Substitutions in a nanobody against a bacterial STAS/SEC14 domain-containing protein

Target, a bacterial STAS/SEC14 domain-containing protein: MSYTIAISENGQYIICRVIGSMTVEIGQEFAKEMDSISRANNIKRFLTDVREAPNISSIYQNYEYAYKDMIDLKLQRDIRSAILADTADATHNFLETVARNAGYDVRVFHDESAAIAWLNEEM

Starting nanobody, numbered sequentially along the chain: QVQLQESGGGLVQPGGSLRLSCAASGLTISRAYMSWYRQAPGKERELVATTSPSGSNIQYADSVKGRFTISRDNAKNTVSLQMNSLKPEDTAVYYCNLVEVESYPGGSYWGQGTQVTVSS

Predicted starting complex, target first:
Amino acid sequence: MSYTIAISENGQYIICRVIGSMTVEIGQEFAKEMDSISRANNIKRFLTDVREAPNISSIYQNYEYAYKDMIDLKLQRDIRSAILADTADATHNFLETVARNAGYDVRVFHDESAAIAWLNEEM
Amino acid sequence: QVQLQESGGGLVQPGGSLRLSCAASGLTISRAYMSWYRQAPGKERELVATTSPSGSNIQYADSVKGRFTISRDNAKNTVSLQMNSLKPEDTAVYYCNLVEVESYPGGSYWGQGTQVTVSS
């Protein structure tokens, strides 16, 4: 099992916890599942916990993910998405940049409380 | 070990009714979002109905509103789908899905499915 998915205690956001190295292939898998749960329960806020999962995909792979794969998967564009990474881990920053440039509301955090506070803000 | 077992499928004439049941074991559904999905041959799996842990938030696909009713029985650890006024387009394998509320490690679980056939 490369990841697990749950809904937060307050029902406001979907939580994906990734174990091991993060790749764009694994990202496509859980993105599809999170999108399905989002539509079923009308939850538009995602927390992806990658504190144990540095991003090992190439620059090109992450660019292609944001500009091609997310579109091909027909992922919702009105999602507030927090990526929670370990304090020393900058490997998710490029994906944040390219996903934001592609029109997705993605933000990297290194503090869980800050990520949750942002997810719980009114949109 | 979490397991979901669907039952209650079968063959029914158009306009008929069926009641599906999903029994969960290995965890209690009182802290879970419970859903029914269905998949017809050659089609993507689609949402039918979902209910929040308390039952206070229930959603239905537009195609089944007014005909299907999802209900949960936390004491029996089951979720049910009452299907009335069945149509041939309701023919599919119906799957029970469980998504845990924030637990470690957490998870989403699926049953093996139960076949519903509405023959015209």

All structures and changes in binding described here are computed predictions, not measurements.

1. The first design changes binder tyrosine 33 to histidine in CDR1, where the tyrosine rests against target Ile7 and Asn41. The predicted effect is strongly detrimental, and the starting sequence remains the working design. The variant cannot be placed reliably on the target. The smaller, more polar ring probably covers the hydrophobic Ile7 less well.

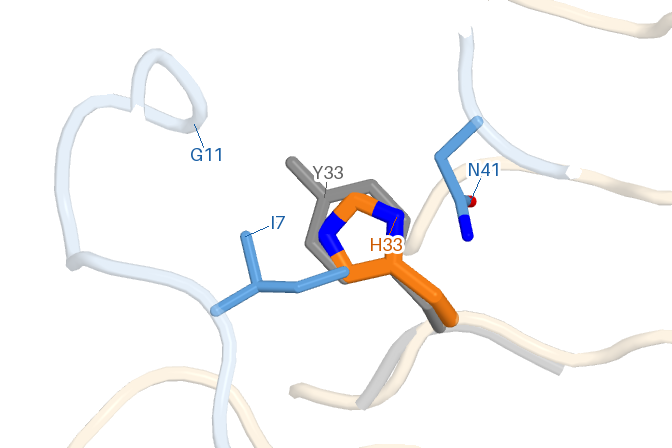
Tyrosine 33 to histidine, with the old side chain in gray, the new one in orange, and target Ile7, Gly11 and Asn41 in blue. Dashes in these pictures mark polar contacts in a single prediction; the discussion ignores those that don't recur across predictions.

2. This design combines glutamine 59 to asparagine in CDR2 with glycine 106 to glutamine, glycine 107 to tryptophan and serine 108 to tryptophan in CDR3. Gln59 grazes target Ala40, and Gly106 grazes target Thr4, Ile5 and Ala6. Gly107 shares a backbone hydrogen bond with target Ile5, while Ser108 hydrogen-bonds to target Glu33. In predicted binding, the variant is far inferior to the working design. Its placement is uncertain; added bulk may crowd CDR3 against the target strand, but no single substitution can be blamed.

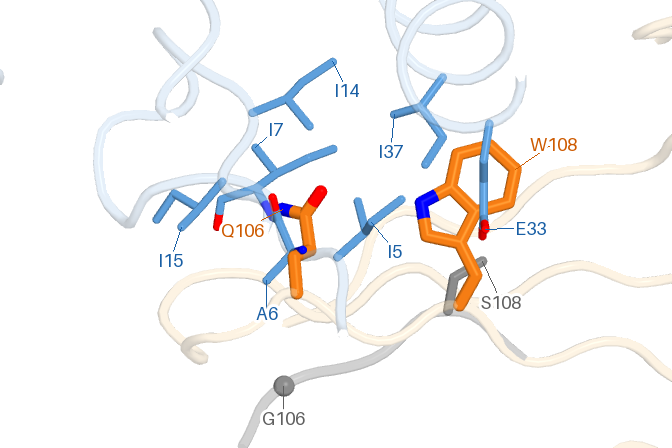
Serine 108 to tryptophan and glycine 106 to glutamine, superimposed on the working design, with target Ile5, Ala6, Ile7, Ile14, Ile15, Glu33 and Ile37.

3. Glycine 106 to leucine alters only the binder residue that skims target Thr4, Ile5 and Ala6. The computed affinity declines sharply, and no dependable complex emerges. The loop may need glycine's backbone freedom here, or lack room for a side chain.

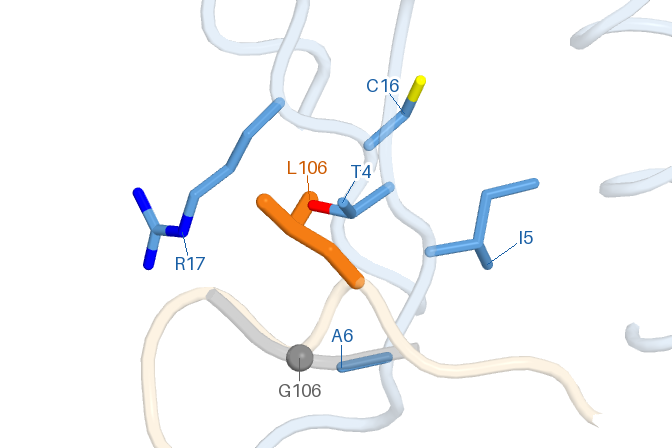
Glycine 106 to leucine, superimposed on the working design, with target Thr4, Ile5, Ala6, Cys16 and Arg17.

4. Serine 108 to glutamate replaces the binder's hydrogen-bond partner for target Glu33. The substitution is predicted to be highly detrimental. The new contacts are unresolved, but repulsion between two neighboring carboxylates is a plausible cause.

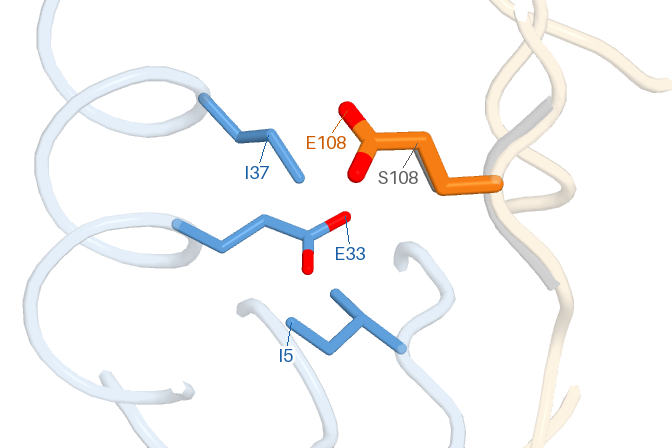
Serine 108 to glutamate, superimposed on the working design, with target Ile5, Glu33 and Ile37.

5. Tyrosine 33 to serine accompanies glutamate 100 to histidine, glycine 106 to aspartate and glycine 107 to histidine. Tyr33 lies against target Ile7 and Asn41, and Gly106 brushes the target strand. The backbones of Glu100 and Gly107 pair with those of target Ile7 and Ile5, respectively. The variant is expected to bind far more weakly than the working design, and its orientation is undetermined. Lost aromatic packing and disturbed backbone pairing could both contribute.

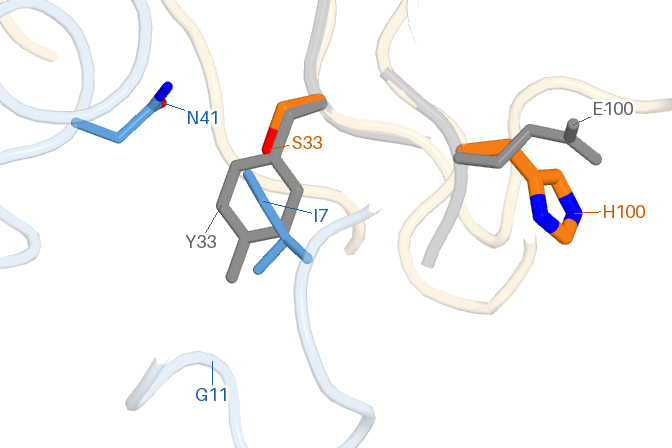
Tyrosine 33 to serine and glutamate 100 to histidine, superimposed on the working design, with target Ile7, Gly11 and Asn41.

6. Tyrosine 33 to serine is now made alone, removing the ring that meets target Ile7 and Asn41. The predicted affinity declines, and the model gives no trustworthy placement. Serine keeps a hydroxyl but is probably too short to cover the same surface.

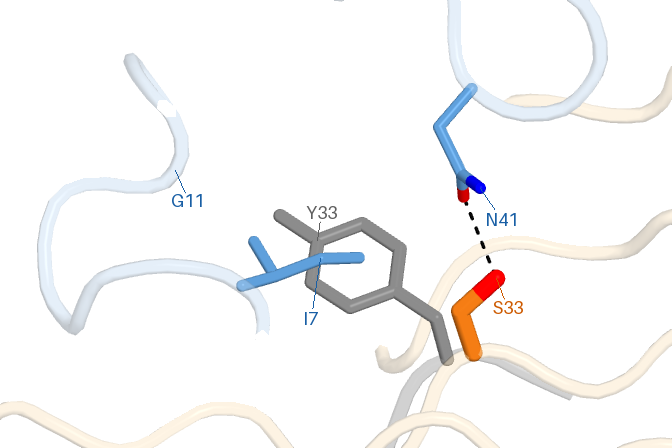
Tyrosine 33 to serine, with target Ile7, Gly11 and Asn41.

7. CDR3 receives valine 99 to isoleucine, proline 105 to threonine, glycine 107 to aspartate and serine 108 to glycine. Val99 sits on a hydrophobic patch formed by target Ala6, Ile7 and Ile37. Pro105, Gly107 and Ser108 hydrogen-bond to target Thr4, Ile5 and Glu33, respectively, the first two through their backbones. The computed effect is severely detrimental, with no well-defined complex. Crowding of the patch or an added negative charge near target Glu33 might contribute, but the effects cannot be separated.

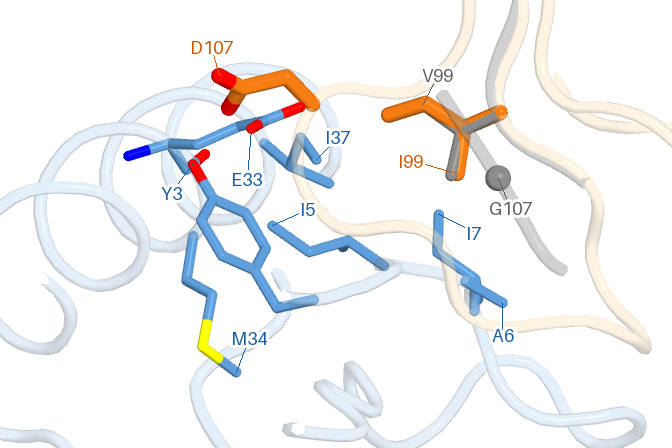
Valine 99 to isoleucine and glycine 107 to aspartate, superimposed on the working design, with target Tyr3, Ile5, Ala6, Ile7, Glu33, Met34 and Ile37.

8. Glutamine 59 to tyrosine enlarges a CDR2 residue in marginal contact with target Ala40. In modelled binding, this leaves the nanobody far behind the working design, without a reliable docking position. The ring may not fit, although the faint original contact does not explain so large a loss.

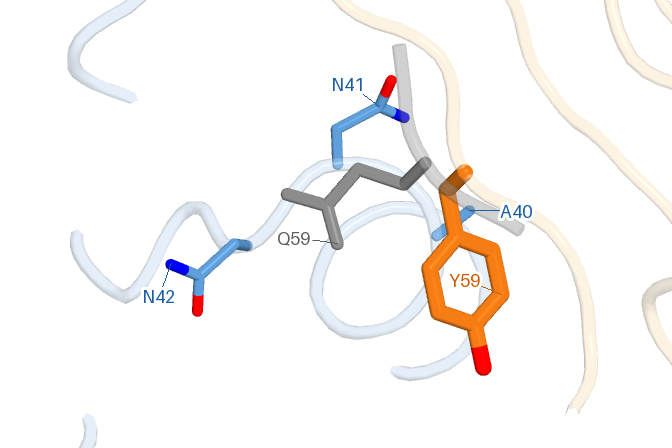
Glutamine 59 to tyrosine, with target Ala40, Asn41 and Asn42.

9. Serine 52 to asparagine in CDR2 joins serine 103 to threonine, tyrosine 104 to glutamate and glycine 107 to asparagine in CDR3. Neither serine has a persistent target contact, Tyr104 just reaches target Arg17, and Gly107 pairs with the backbone of target Ile5. The predicted affinity improves, and this becomes the working design. Asn107 lies against target Thr4 and hydrogen-bonds to the Ile5 backbone, Thr103 meets target Glu9, and Asn52 and Glu104 make no lasting contact. Binder Ser108 gains a backbone hydrogen bond with target Ile5. Binder Glu102 gains packing and a salt bridge with target Arg17, while giving up contacts with target Ser8 and the Glu9 backbone. The hydrogen bond from binder Tyr37 to target Ser36 is also lost. Fuller strand pairing and the new charge pair may outweigh these losses, though no substitution can be credited individually.

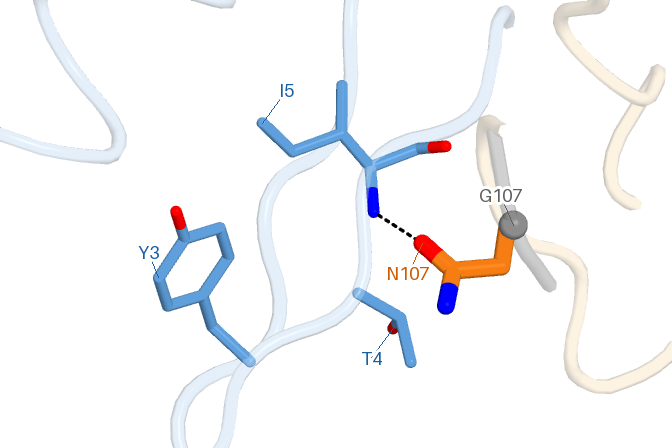
Glycine 107 to asparagine, with target Tyr3, Thr4 and Ile5.

10. The next design carries threonine 103 to lysine, glycine 106 to isoleucine, asparagine 107 to tryptophan and serine 108 to isoleucine. Thr103 contacts target Glu9, Gly106 skims the strand, Asn107 engages target Thr4 and Ile5, and Ser108 bonds to target Ile5 and Glu33. The combination is predicted to be very harmful, and its contacts cannot be assigned. Three consecutive bulky residues may keep the loop from lying along the strand.

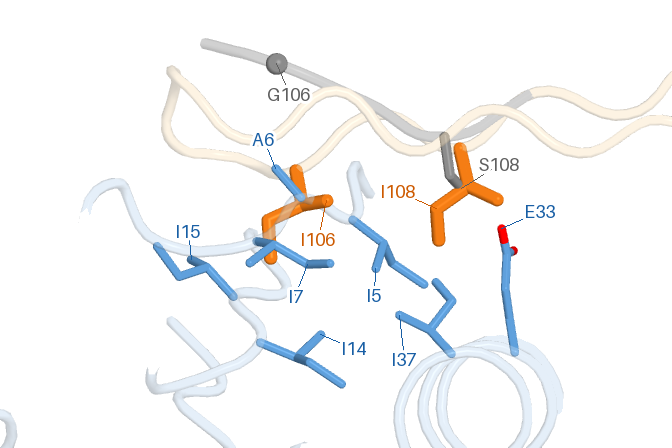
Glycine 106 to isoleucine and serine 108 to isoleucine, superimposed on the working design, with target Ile5, Ala6, Ile7, Ile14, Ile15, Glu33 and Ile37.

11. Serine 108 to phenylalanine puts an aromatic ring at the position that hydrogen-bonds to target Glu33 and the Ile5 backbone. In predicted binding, the variant is far superior to the working design and replaces it. Phe108 keeps the backbone bond and, in place of the hydrogen bond to Glu33, nestles against target Tyr3, Ile5 and Glu33. The ring probably buries nonpolar surface between the target's strand and helix that serine leaves uncovered.

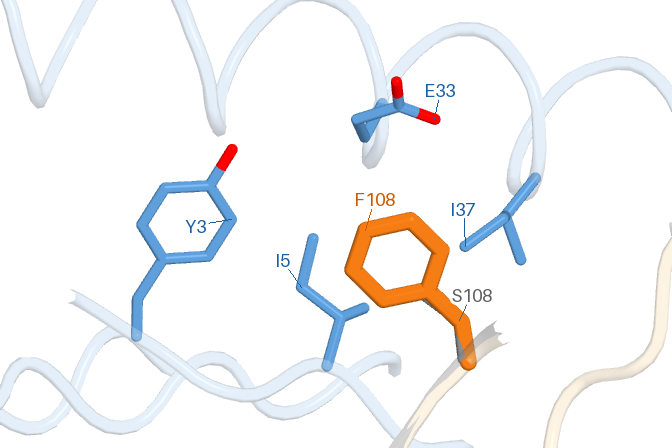
Serine 108 to phenylalanine, with target Tyr3, Ile5, Glu33 and Ile37.

12. Phenylalanine 108 to isoleucine exchanges the ring touching target Tyr3, Ile5 and Glu33 for a branched aliphatic group. The computed affinity falls steeply, and the binding geometry becomes uncertain. Hydrophobicity alone appears insufficient, since isoleucine lacks the ring's reach and flat face.

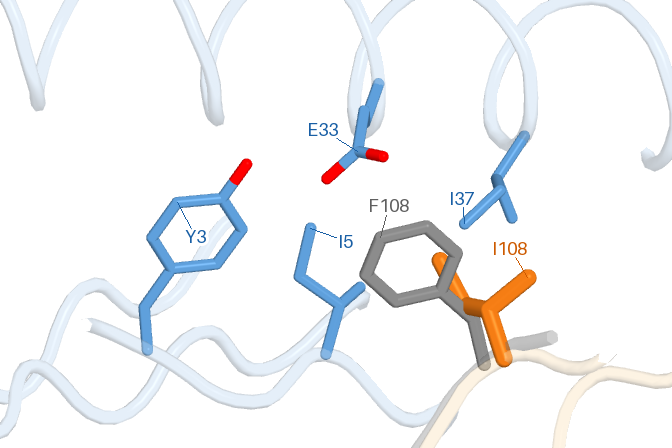
Phenylalanine 108 to isoleucine, with target Tyr3, Ile5, Glu33 and Ile37.

13. Tyrosine 33 to phenylalanine is combined with threonine 50 to alanine, glutamate 102 to tyrosine and asparagine 107 to histidine. Tyr33 contacts target Ile7 and Asn41, and Thr50 in CDR2 hydrogen-bonds to that asparagine. Glu102 touches target Ala6 and Ile15, pairs with the Ile7 backbone and forms the Arg17 salt bridge, while Asn107 engages target Thr4 and Ile5. The variant is expected to be much inferior to the working design. The nanobody is modelled at another site, with Phe33 against target Arg51, Glu52, Pro54, Asp86 and Asp89. Tyr102 only grazes target Ala88, and Ala50 and His107 find no steady partner. Removing several polar interactions together probably undermines the original site.

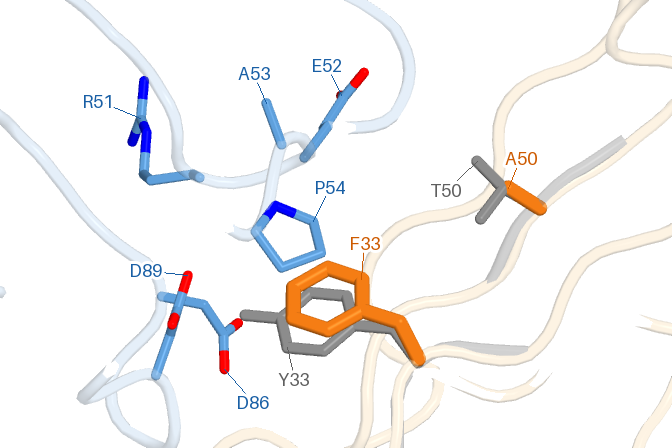
Tyrosine 33 to phenylalanine and threonine 50 to alanine, with the designs superimposed beside target Arg51, Glu52, Ala53, Pro54, Asp86 and Asp89.

14. Phenylalanine 108 to asparagine places a small amide where the ring meets target Tyr3, Ile5 and Glu33. Predicted binding is far weaker than for the working design, and no convincing arrangement is found. A short polar group presumably cannot replace the ring's nonpolar packing.

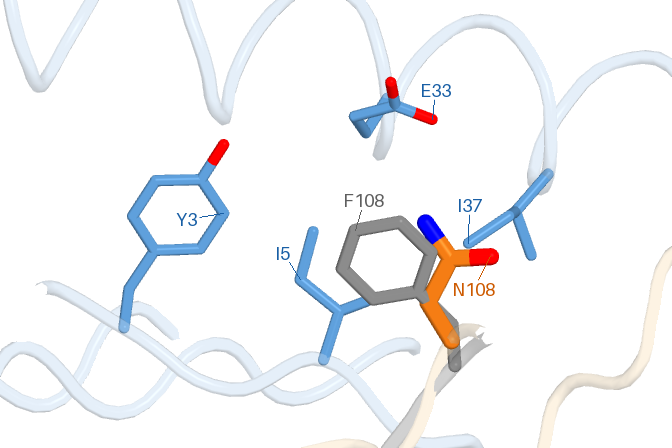
Phenylalanine 108 to asparagine, superimposed on the working design, with target Tyr3, Ile5, Glu33 and Ile37.

15. Phenylalanine 108 to arginine introduces a long, positively charged side chain at the same contact with target Tyr3, Ile5 and Glu33. The modelled affinity declines. Arg108 forms no salt bridge with Glu33; the nanobody docks differently, with the arginine hydrogen-bonding to target Ser21 and resting on target Ile56. This suggests that aromatic packing matters more at the original site than a complementary charge.

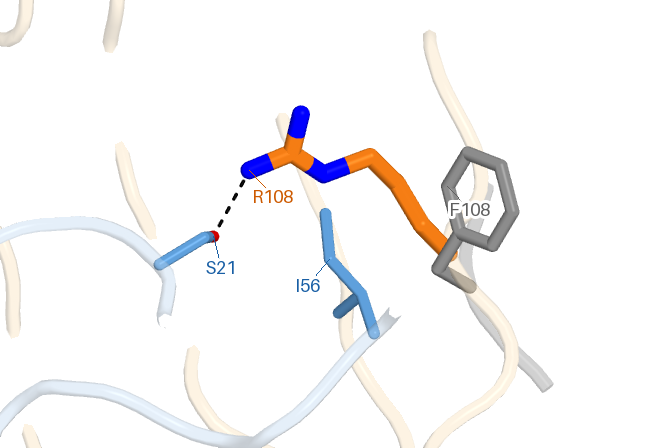
Phenylalanine 108 to arginine, with the designs superimposed beside target Ser21 and Ile56.

16. Tyrosine 33 to histidine is repeated in the current working design, where the tyrosine still contacts target Ile7 and Asn41. The predicted effect is detrimental. His33 touches Ile7 and hydrogen-bonds to Asn41, but binder Thr50 loses its own bond to that residue. Histidine thus seems to trade one hydrogen bond for another while offering less packing surface.

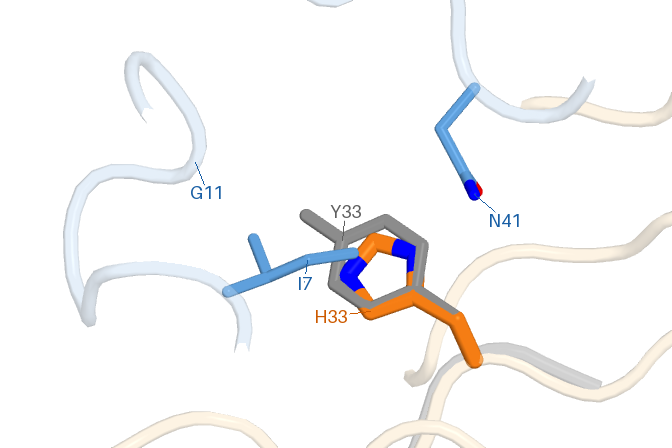
Tyrosine 33 to histidine, with target Ile7, Gly11 and Asn41.

17. Proline 105 to arginine changes a CDR3 residue that by now has no persistent target contact. In predicted binding, the variant is superior to the working design and is carried forward. Arg105 has no steady partner on the target either, so contacts do not explain the gain. Altered loop flexibility or charge may play a part.

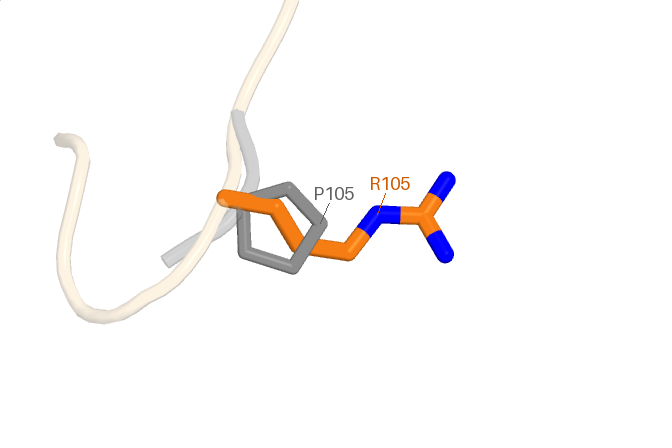
Proline 105 to arginine, with no target residue close enough to be drawn.

Design 17 is the best overall and is predicted to bind far better than the starting nanobody, with a confidently modelled interface. It retains serine 52 to asparagine, serine 103 to threonine, tyrosine 104 to glutamate, proline 105 to arginine, glycine 107 to asparagine and serine 108 to phenylalanine.

Final nanobody: QVQLQESGGGLVQPGGSLRLSCAASGLTISRAYMSWYRQAPGKERELVATTNPSGSNIQYADSVKGRFTISRDNAKNTVSLQMNSLKPEDTAVYYCNLVEVETERGNFYWGQGTQVTVSS

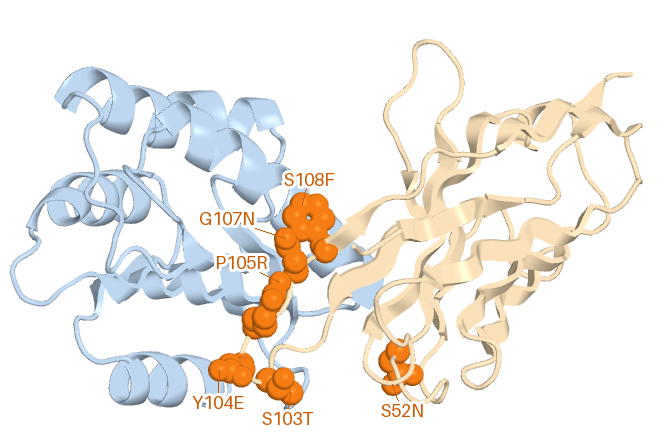
The final complex, with the target in pale blue, the binder in pale orange and side chains that differ from the start as orange spheres.

The predictions favor a CDR3 that runs along the target strand, with binder residues 100 and 102 hydrogen-bonding to the backbone of target Ile7, and residues 107 and 108 to that of Ile5. The clearest side-chain preference is phenylalanine at 108, against target Tyr3, Ile5 and Glu33. Tyrosine is favored at binder position 33, covering target Ile7 and Asn41. Asparagine at 107 is supported only as part of a group, and arginine at 105 is favored without a direct contact.

Other contacts in the final model are not tested individually. Binder Val99 covers target Ala6, Ile7 and Ile37, and binder Val101 touches target Glu9. Along the target helix, binder Leu47 and Thr50 lie against Ala40, Thr50 hydrogen-bonds to Asn41, and binder Tyr37 bonds to the Ser36 backbone. Binder Arg31, Arg45 and Glu102 form salt bridges with target Glu9, Glu33 and Arg17, respectively.

On the binder, the predictions disfavor smaller residues at 33, tyrosine at 59, and small polar, charged or branched aliphatic residues at 108. They also favor keeping Gly106: its contacts are faint, yet every design that replaces it is predicted to bind far more weakly.